Interviewer: The target is the UPF0298 protein SAMN05192534_10195 from Bacillaceae.

Target sequence: MFQERAGMAVWLHSVKLARQLRKYGVVHYVSKRMKYAVVYCNKSDIEQTVQSLEALPFVKKVEPSMKPDISTEFSGPVHPREKQFDYNVGI

Starting antibody Fv: VH: QVQLVQSGAEVKKPGASVKVSCKASGYTSTRIVIHWVRQAPGQGLEWMGYIILNSGHLKYNEKFKGKATMTSDTSASTAYMELSSLRSDDTAVYYCARFDLGIAALLYWGQGTTVTVSS VL: DIVMTQSPSTLSASVGDRVTITCKASQSIEKLLAWYQQKPGKAPKLLISDTVPRLSGVPSRFSGSGSGTEFTLTISSLQPDDFATYFCQQSYSYPLTFGQGTKLEIK

The two are predicted to dock like this:
């Protein structure tokens, strides 16, 4: 049985410390230009993970993914449109 | 209107402890991170740490570990800071402030609580 | 810890003067710098966040600039209400740190 994962966009003041986000989940993508990371964790841990990330000084905000459809277990790519999280300013 | 209201001034002797409160009001948002900042007489501002009111998740400035203890009461929308084993150099104004993530700065400040430690 | 160093420590000026306060960070903080005004007996008041944007209600005579390690706060035409102590503060990393302050006094 495959655990459901929840993804989030983590907006950063600095991308230098993005490797530390691995303590909280799987880091699939970091945009140096847009200063954000895409992070996944077990759905059951989402609240604690968000809380921990929001308290980091280099984290501006954490947005849970609006595309949780990756609940389709292991049958497809992890959230098939991961590059869709390459945010423009204001999203 | 967002407000942070702190407890009143305290005068203490060396070796005592003091507990300062910071009540948050006017919020409709779900996450409240309260920072504590001190200012010794005639001096600058020092960040002491933060606490998340809802969960009690916190971080101390290393300088104040063992001196300060932060707690929260979610039902009262109140953060507390206790200072132990007071010394004369703990004399300061202690502020609570709210960090606003949208602007990445301490936007709202309590009025301050003066703690005076004298023998 | 990122050390924030302000200059000057004290500045005497007259109403109508243009004044400049500088803040230097011990390492790059990009633009993650705020300026606060503090009057005697009062809590600090946020004026400018992220180096440049003014908070609502802050007069346009206040302007901020800089990036990396060097930053300035400029008051283009000093008013009586502007005599206060000014602090810079970085939000790049914990611990959050402040400059030691600049006291702006009436000449």

Every structure here, and every gain, loss or tie in binding, is computed rather than measured.

The first trial is L:Y92V, with L: and H: marking the antibody's light and heavy chains, each numbered sequentially. What is the verdict: tighter, looser or the same?

Designer: The starting antibody has no reliable placement on the target, so the partners of L:Tyr92 are unknown. The same, by prediction. Trading a large aromatic ring for a small branched side chain leaves the placement unresolved, and the starting design remains the baseline.

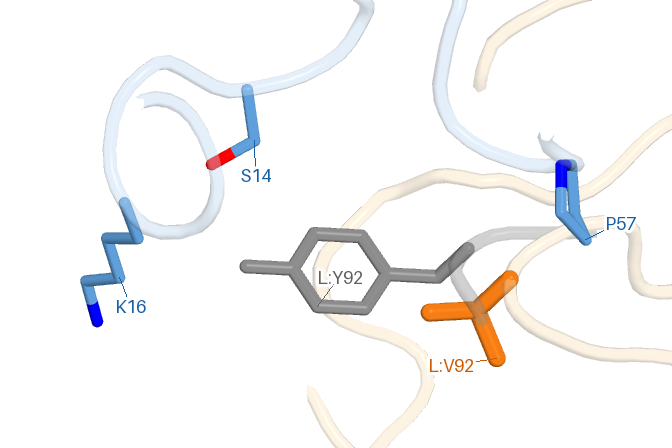
L:Y92V with target Ser14, Lys16 and Pro57, showing the old side chain in gray, the new one in orange and target residues in blue. Here and below, any dashes link polar atoms that lie close in one sampled model; the discussion ignores those that don't recur across predictions.

Interviewer: Describe the effect of H:S55E on binding.

Designer: H:Ser55 has no contacts I can trust either. None, as modelled. Adding a longer, negatively charged side chain does not settle the complex, so serine stays.

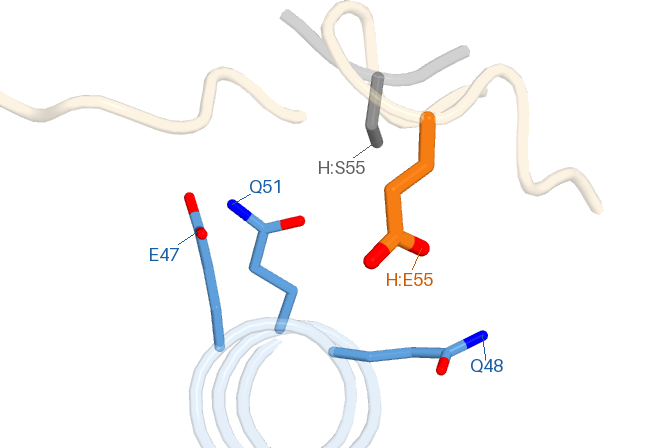
H:S55E with target Glu47, Gln48 and Gln51.

Interviewer: Is H:R31N a gain or a loss?

Designer: What H:Arg31 touches is equally uncertain. Seemingly neither; the prediction is a wash, and arginine stays. With both complexes poorly defined, this says little about the value of its positive charge.

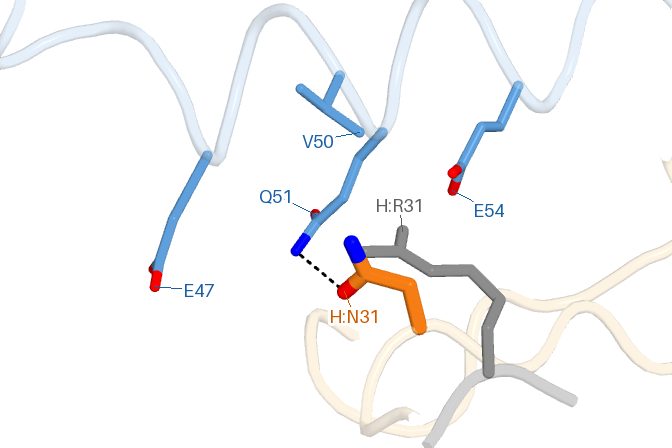
H:R31N with target Glu47, Val50, Gln51 and Glu54.

Interviewer: Give a verdict on H:H57M: tighter, looser or the same?

Designer: H:His57, in CDR-H2, has no dependable partners. Predicted binding is about the same. A flexible methionine in place of the ring still gives no clear docking arrangement, and it is not kept.

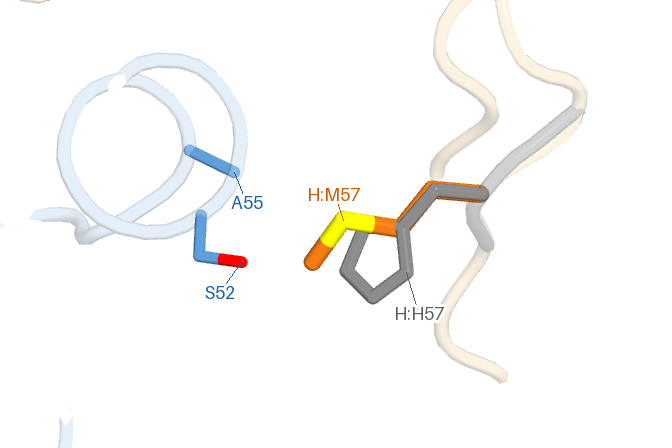
H:H57M with target Ser52 and Ala55, the old binder laid onto the new pose.

Interviewer: The next trial combines H:F99W with L:Y92V. A verdict on the consequence?

Designer: H:Phe99 is in CDR-H3 and L:Tyr92 in CDR-L3, neither with known contacts. Improvement, by prediction. The complex now takes a defined shape, with H:Trp99 against target Pro57 and L:Val92 against target Leu17. Both pairings can bury nonpolar surface. The valine did nothing alone, which suggests the tryptophan matters, though the two may cooperate. Both enter the baseline.

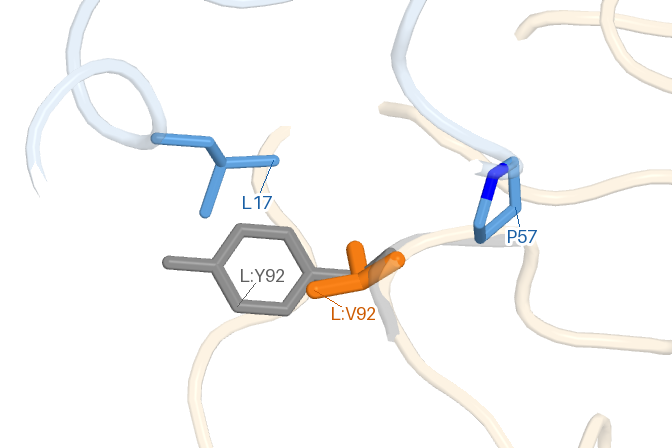
L:Y92V with target Leu17 and Pro57, the old binder laid onto the new pose.

Interviewer: In your view, is H:H57I a gain or a loss?

Designer: In this baseline, H:His57 only grazes target Gln51 and Ser52. Seemingly a gain in predicted binding, and it is carried forward. Isoleucine rests against target Gln48 and Gln51, and elsewhere L:Glu30 gains a hydrogen bond to target Ser14. A side chain without the rigid ring may fit this face of the helix more closely. Methionine probably could not show such a benefit while the complex was unsettled.

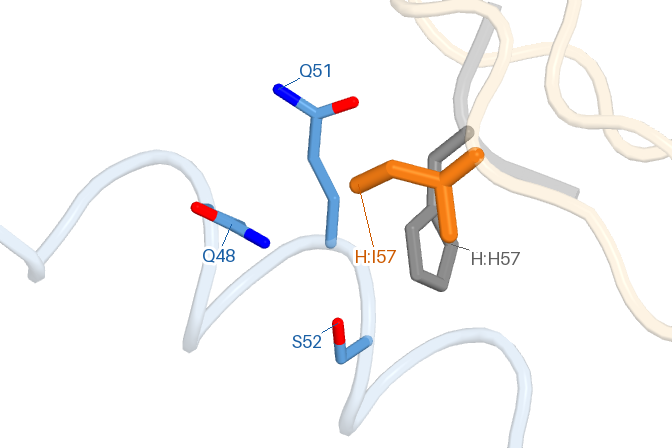
H:H57I with target Gln48, Gln51 and Ser52.

Interviewer: Tighter, looser or the same with H:S55G?

Designer: H:Ser55, in CDR-H2, forms a hydrogen bond with target Gln51. About the same, as computed. Glycine hardly reaches that glutamine, and L:Glu30 loses a salt bridge with target Lys16. These polar contacts may be worth little because water can replace them. The baseline keeps serine.

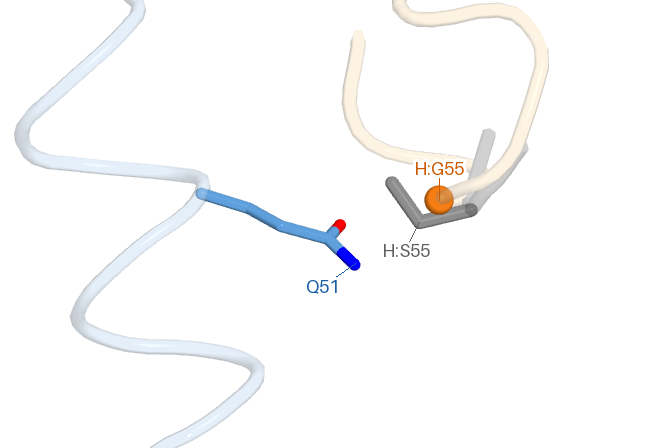
H:S55G with target Gln51.

Interviewer: Sum up the effect of L:S91G.

Designer: L:Ser91, in CDR-L3, just brushes target Pro57 and Phe58. None is predicted. Glycine brushes the same two residues, so the serine hydroxyl appears to contribute little. The baseline is unchanged.

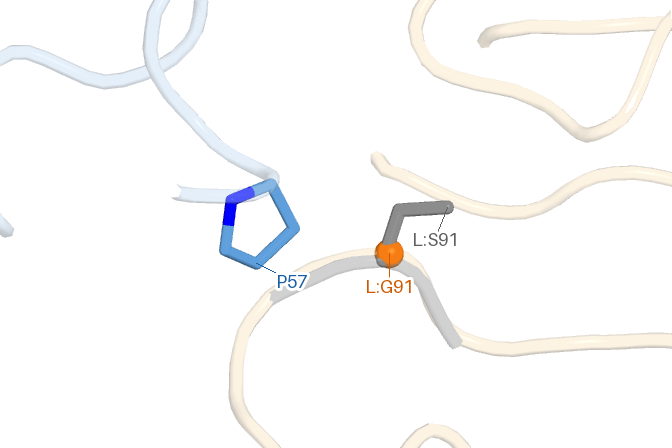
L:S91G with target Pro57.

Interviewer: Would you call H:L101V a gain or a loss?

Designer: H:Leu101, in CDR-H3, makes a backbone hydrogen bond to target His13 and lies against target Glu54. Seemingly a loss, in the model. Valine preserves the hydrogen bond but contacts target Lys60 instead of Glu54. Leucine's extra length probably lets it cover the carbon stem of the glutamate, so it stays.

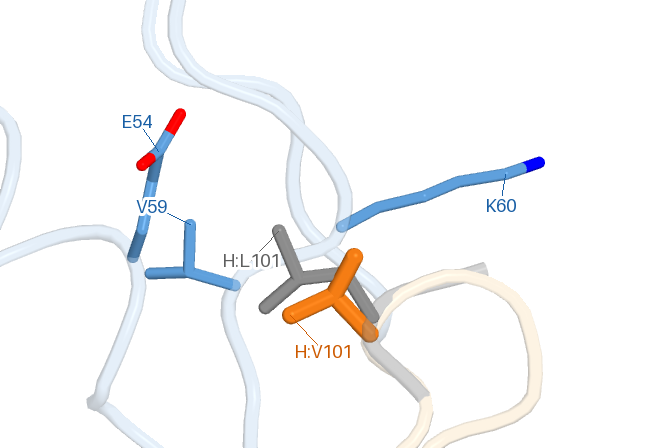
H:L101V with target Glu54, Val59 and Lys60.

Interviewer: What is your verdict on H:W99F, which restores the original residue?

Designer: H:Trp99 sits against target Pro57. Looser, by prediction. Phenylalanine still meets the proline, but proline rings stack well on aromatic faces, and tryptophan's broader face likely does the job better. Because L:Val92 is held constant, this trial isolates a contribution from the tryptophan, which is retained.

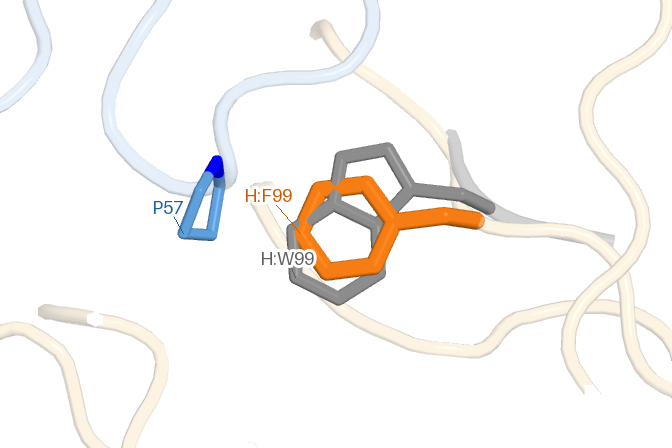
H:W99F with target Pro57.

Interviewer: A verdict on the consequence of H:R31K?

Designer: H:Arg31, in CDR-H1, leans on target Gln51 and forms a salt bridge with target Glu54. Decline, as computed. Lysine keeps the salt bridge, but its packing shifts from Gln51 to Glu54. Charge alone seems insufficient, and arginine's flat, wide tip may serve both residues at once. The earlier tie with asparagine comes from a complex with no defined interface to disturb. Arginine stays.

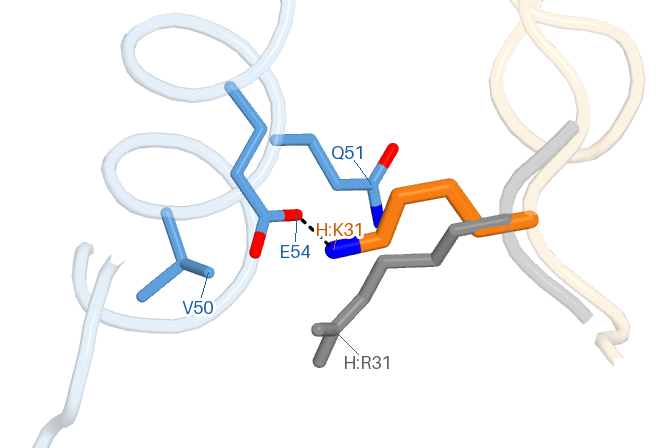
H:R31K with target Val50, Gln51 and Glu54.

Interviewer: Does H:V33H come out as a gain or a loss?

Designer: H:Val33, also in CDR-H1, has no consistent contact with the target. Seemingly a gain, according to the prediction. Histidine reaches target Glu54, although H:Ile52 loses its contact with target Gln51. The longer, polar side chain plausibly fills a gap beside the acidic residue that valine cannot span. Histidine joins the baseline.

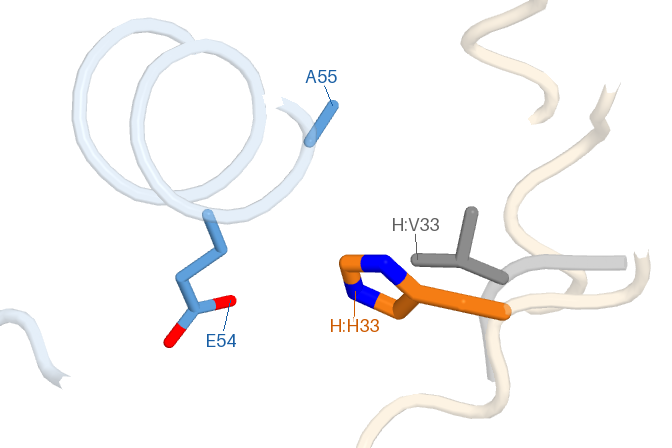
H:V33H with target Glu54 and Ala55.

Interviewer: Give a verdict on H:G56D: tighter, looser or the same?

Designer: H:Gly56, in CDR-H2, makes no lasting target contact. Tighter, as modelled, so the substitution is kept. Aspartate only skims target Gln51, while neighbouring H:Ile57 gains packing against target Ser52. The aspartate's own contact does not explain the gain. Replacing a flexible glycine may steady the loop.

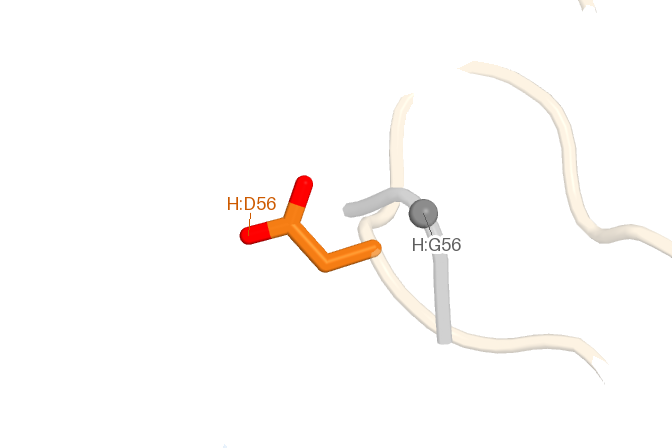
H:G56D, with no target residue close enough to be drawn.

Interviewer: Describe H:R31K together with H:H33I.

Designer: H:Arg31 contacts target Gln51 and pairs with the charge of target Glu54, which H:His33 also touches. Decline, and the predicted drop is large. Lysine again packs and forms a salt bridge at Glu54, while isoleucine scarcely meets target Glu54 and Ala55. H:Ile52 shifts from target Ala55 to Gln51, H:Ser55 loses its hydrogen bond to Gln51, and H:Leu101 picks up target Lys60.

Lysine is already unfavorable alone, and isoleucine, like valine, may be a poor neighbour for the glutamate, but their shares cannot be separated here. Neither is kept.

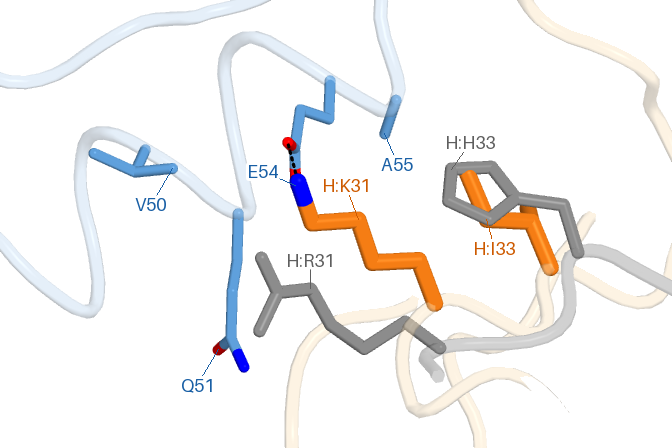
H:R31K and H:H33I with target Val50, Gln51, Glu54 and Ala55.

Interviewer: Is H:W99K a gain or a loss, in your view?

Designer: The partner of H:Trp99 is still target Pro57. Seemingly a loss of predicted affinity. Lysine also lies against the proline, but H:Ile52 loses target Ala55 and L:Glu30 loses its hydrogen bond to target Ser14. Since phenylalanine and lysine both touch the proline and both fall short, the broad ring system probably matters. Tryptophan stays.

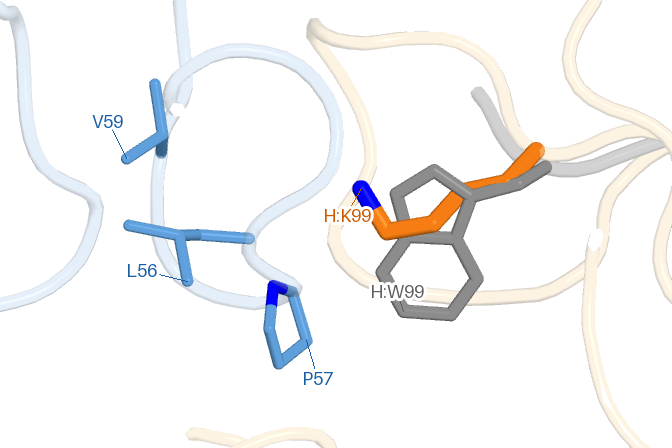
H:W99K with target Leu56, Pro57 and Val59.

Interviewer: Tighter, looser or the same for H:L101E with L:Y94F?

Designer: H:Leu101 has its backbone bond to target His13 and its packing against target Glu54. L:Tyr94, in CDR-L3, hydrogen-bonds to the backbone of target Ala55 and rests on target Pro57. Far looser, by prediction.

Glutamate retains the backbone bond but loses the packing, and its charge may be repelled by Glu54. Phenylalanine retains the proline contact but has no hydroxyl for Ala55. L:Glu30 gains some packing against target Ser14. Either substitution or both could drive the drop, and the baseline takes neither.

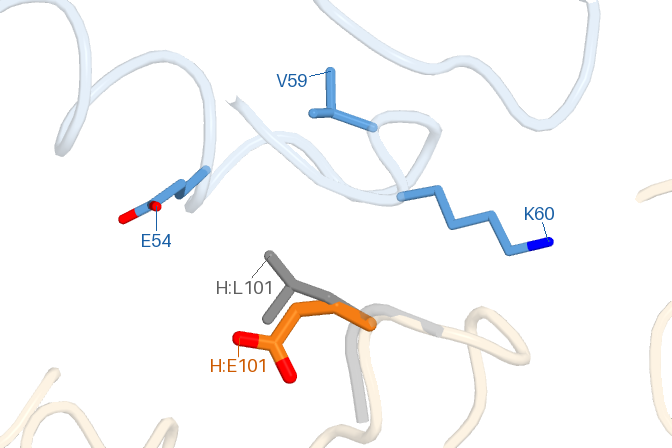
H:L101E with target Glu54, Val59 and Lys60.

Interviewer: What is the effect of H:I57Q with H:I103T?

Designer: H:Ile57 lies against target Gln51 and Ser52, while H:Ile103, in CDR-H3, only grazes target His13. None, essentially, in the prediction. Glutamine keeps the Gln51 contact, and threonine still grazes His13. H:Leu101 gains target Lys60, L:Leu32 gains target Phe58, and L:Glu30 trades its hydrogen bond with target Ser14 for packing. Both positions seem to tolerate a polar side chain, though opposing effects could be cancelling. The baseline stands.

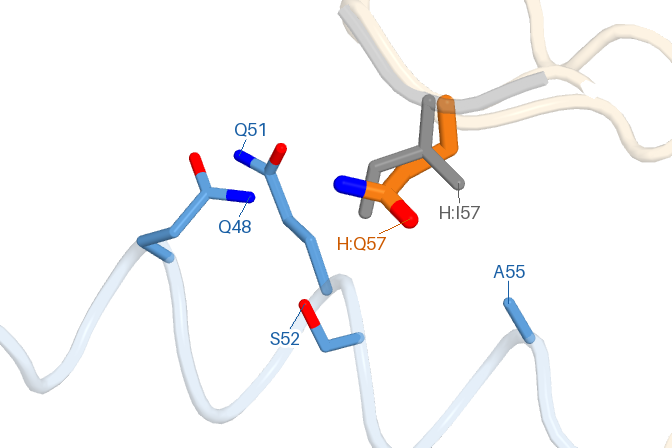
H:I57Q with target Gln48, Gln51, Ser52 and Ala55.

Interviewer: Which design is best overall?

Designer: The one carrying H:V33H, H:G56D, H:H57I, H:F99W and L:Y92V. It is predicted to be far better than the start, with a confidently modelled interface.

Final sequence: VH: QVQLVQSGAEVKKPGASVKVSCKASGYTSTRIHIHWVRQAPGQGLEWMGYIILNSDILKYNEKFKGKATMTSDTSASTAYMELSSLRSDDTAVYYCARWDLGIAALLYWGQGTTVTVSS VL: DIVMTQSPSTLSASVGDRVTITCKASQSIEKLLAWYQQKPGKAPKLLISDTVPRLSGVPSRFSGSGSGTEFTLTISSLQPDDFATYFCQQSVSYPLTFGQGTKLEIK

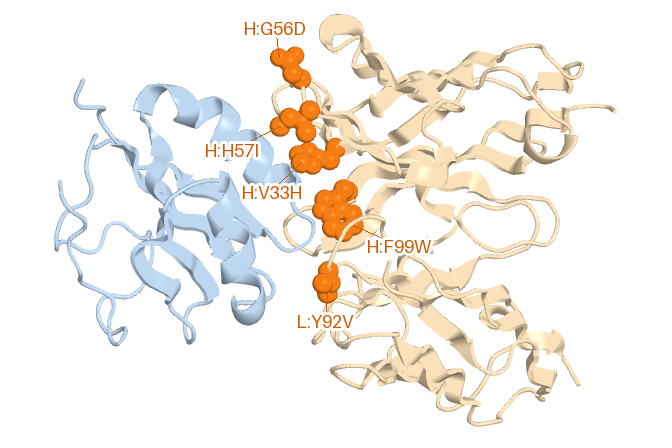
The whole final complex, with the target pale blue, the binder pale orange and side chains that differ from the start as orange spheres.

Interviewer: What does this target want from a binder?

Designer: The predictions favor aromatic cover for target Pro57, from H:Trp99 and L:Tyr94, with the tyrosine also bonding to the backbone of target Ala55. Around target Glu54, they favor H:Arg31 for charge and reach, H:His33 for a polar ring, and H:Leu101 for nonpolar length.

Along the same helix, H:Ile57 suits target Gln51 and Ser52 better than histidine does, and H:Asp56 is preferred to glycine, perhaps for loop shape. H:Tyr50 and H:Ile52 cover target Ala55, though no trial varies them. On the target's other segment, H:Ala104 and L:Leu32 meet His13, L:Glu30 meets Ser14 and Lys16, and L:Val92 meets Leu17, with their individual worth unestablished. H:Ser55 and L:Ser91 appear forgiving.

The predictions argue against replacing H:Trp99 with phenylalanine or lysine, shortening H:Leu101, or treating lysine as equal to H:Arg31. The largest predicted losses come from paired substitutions that disturb packing around target Glu54 while also giving up a nearby hydrogen bond.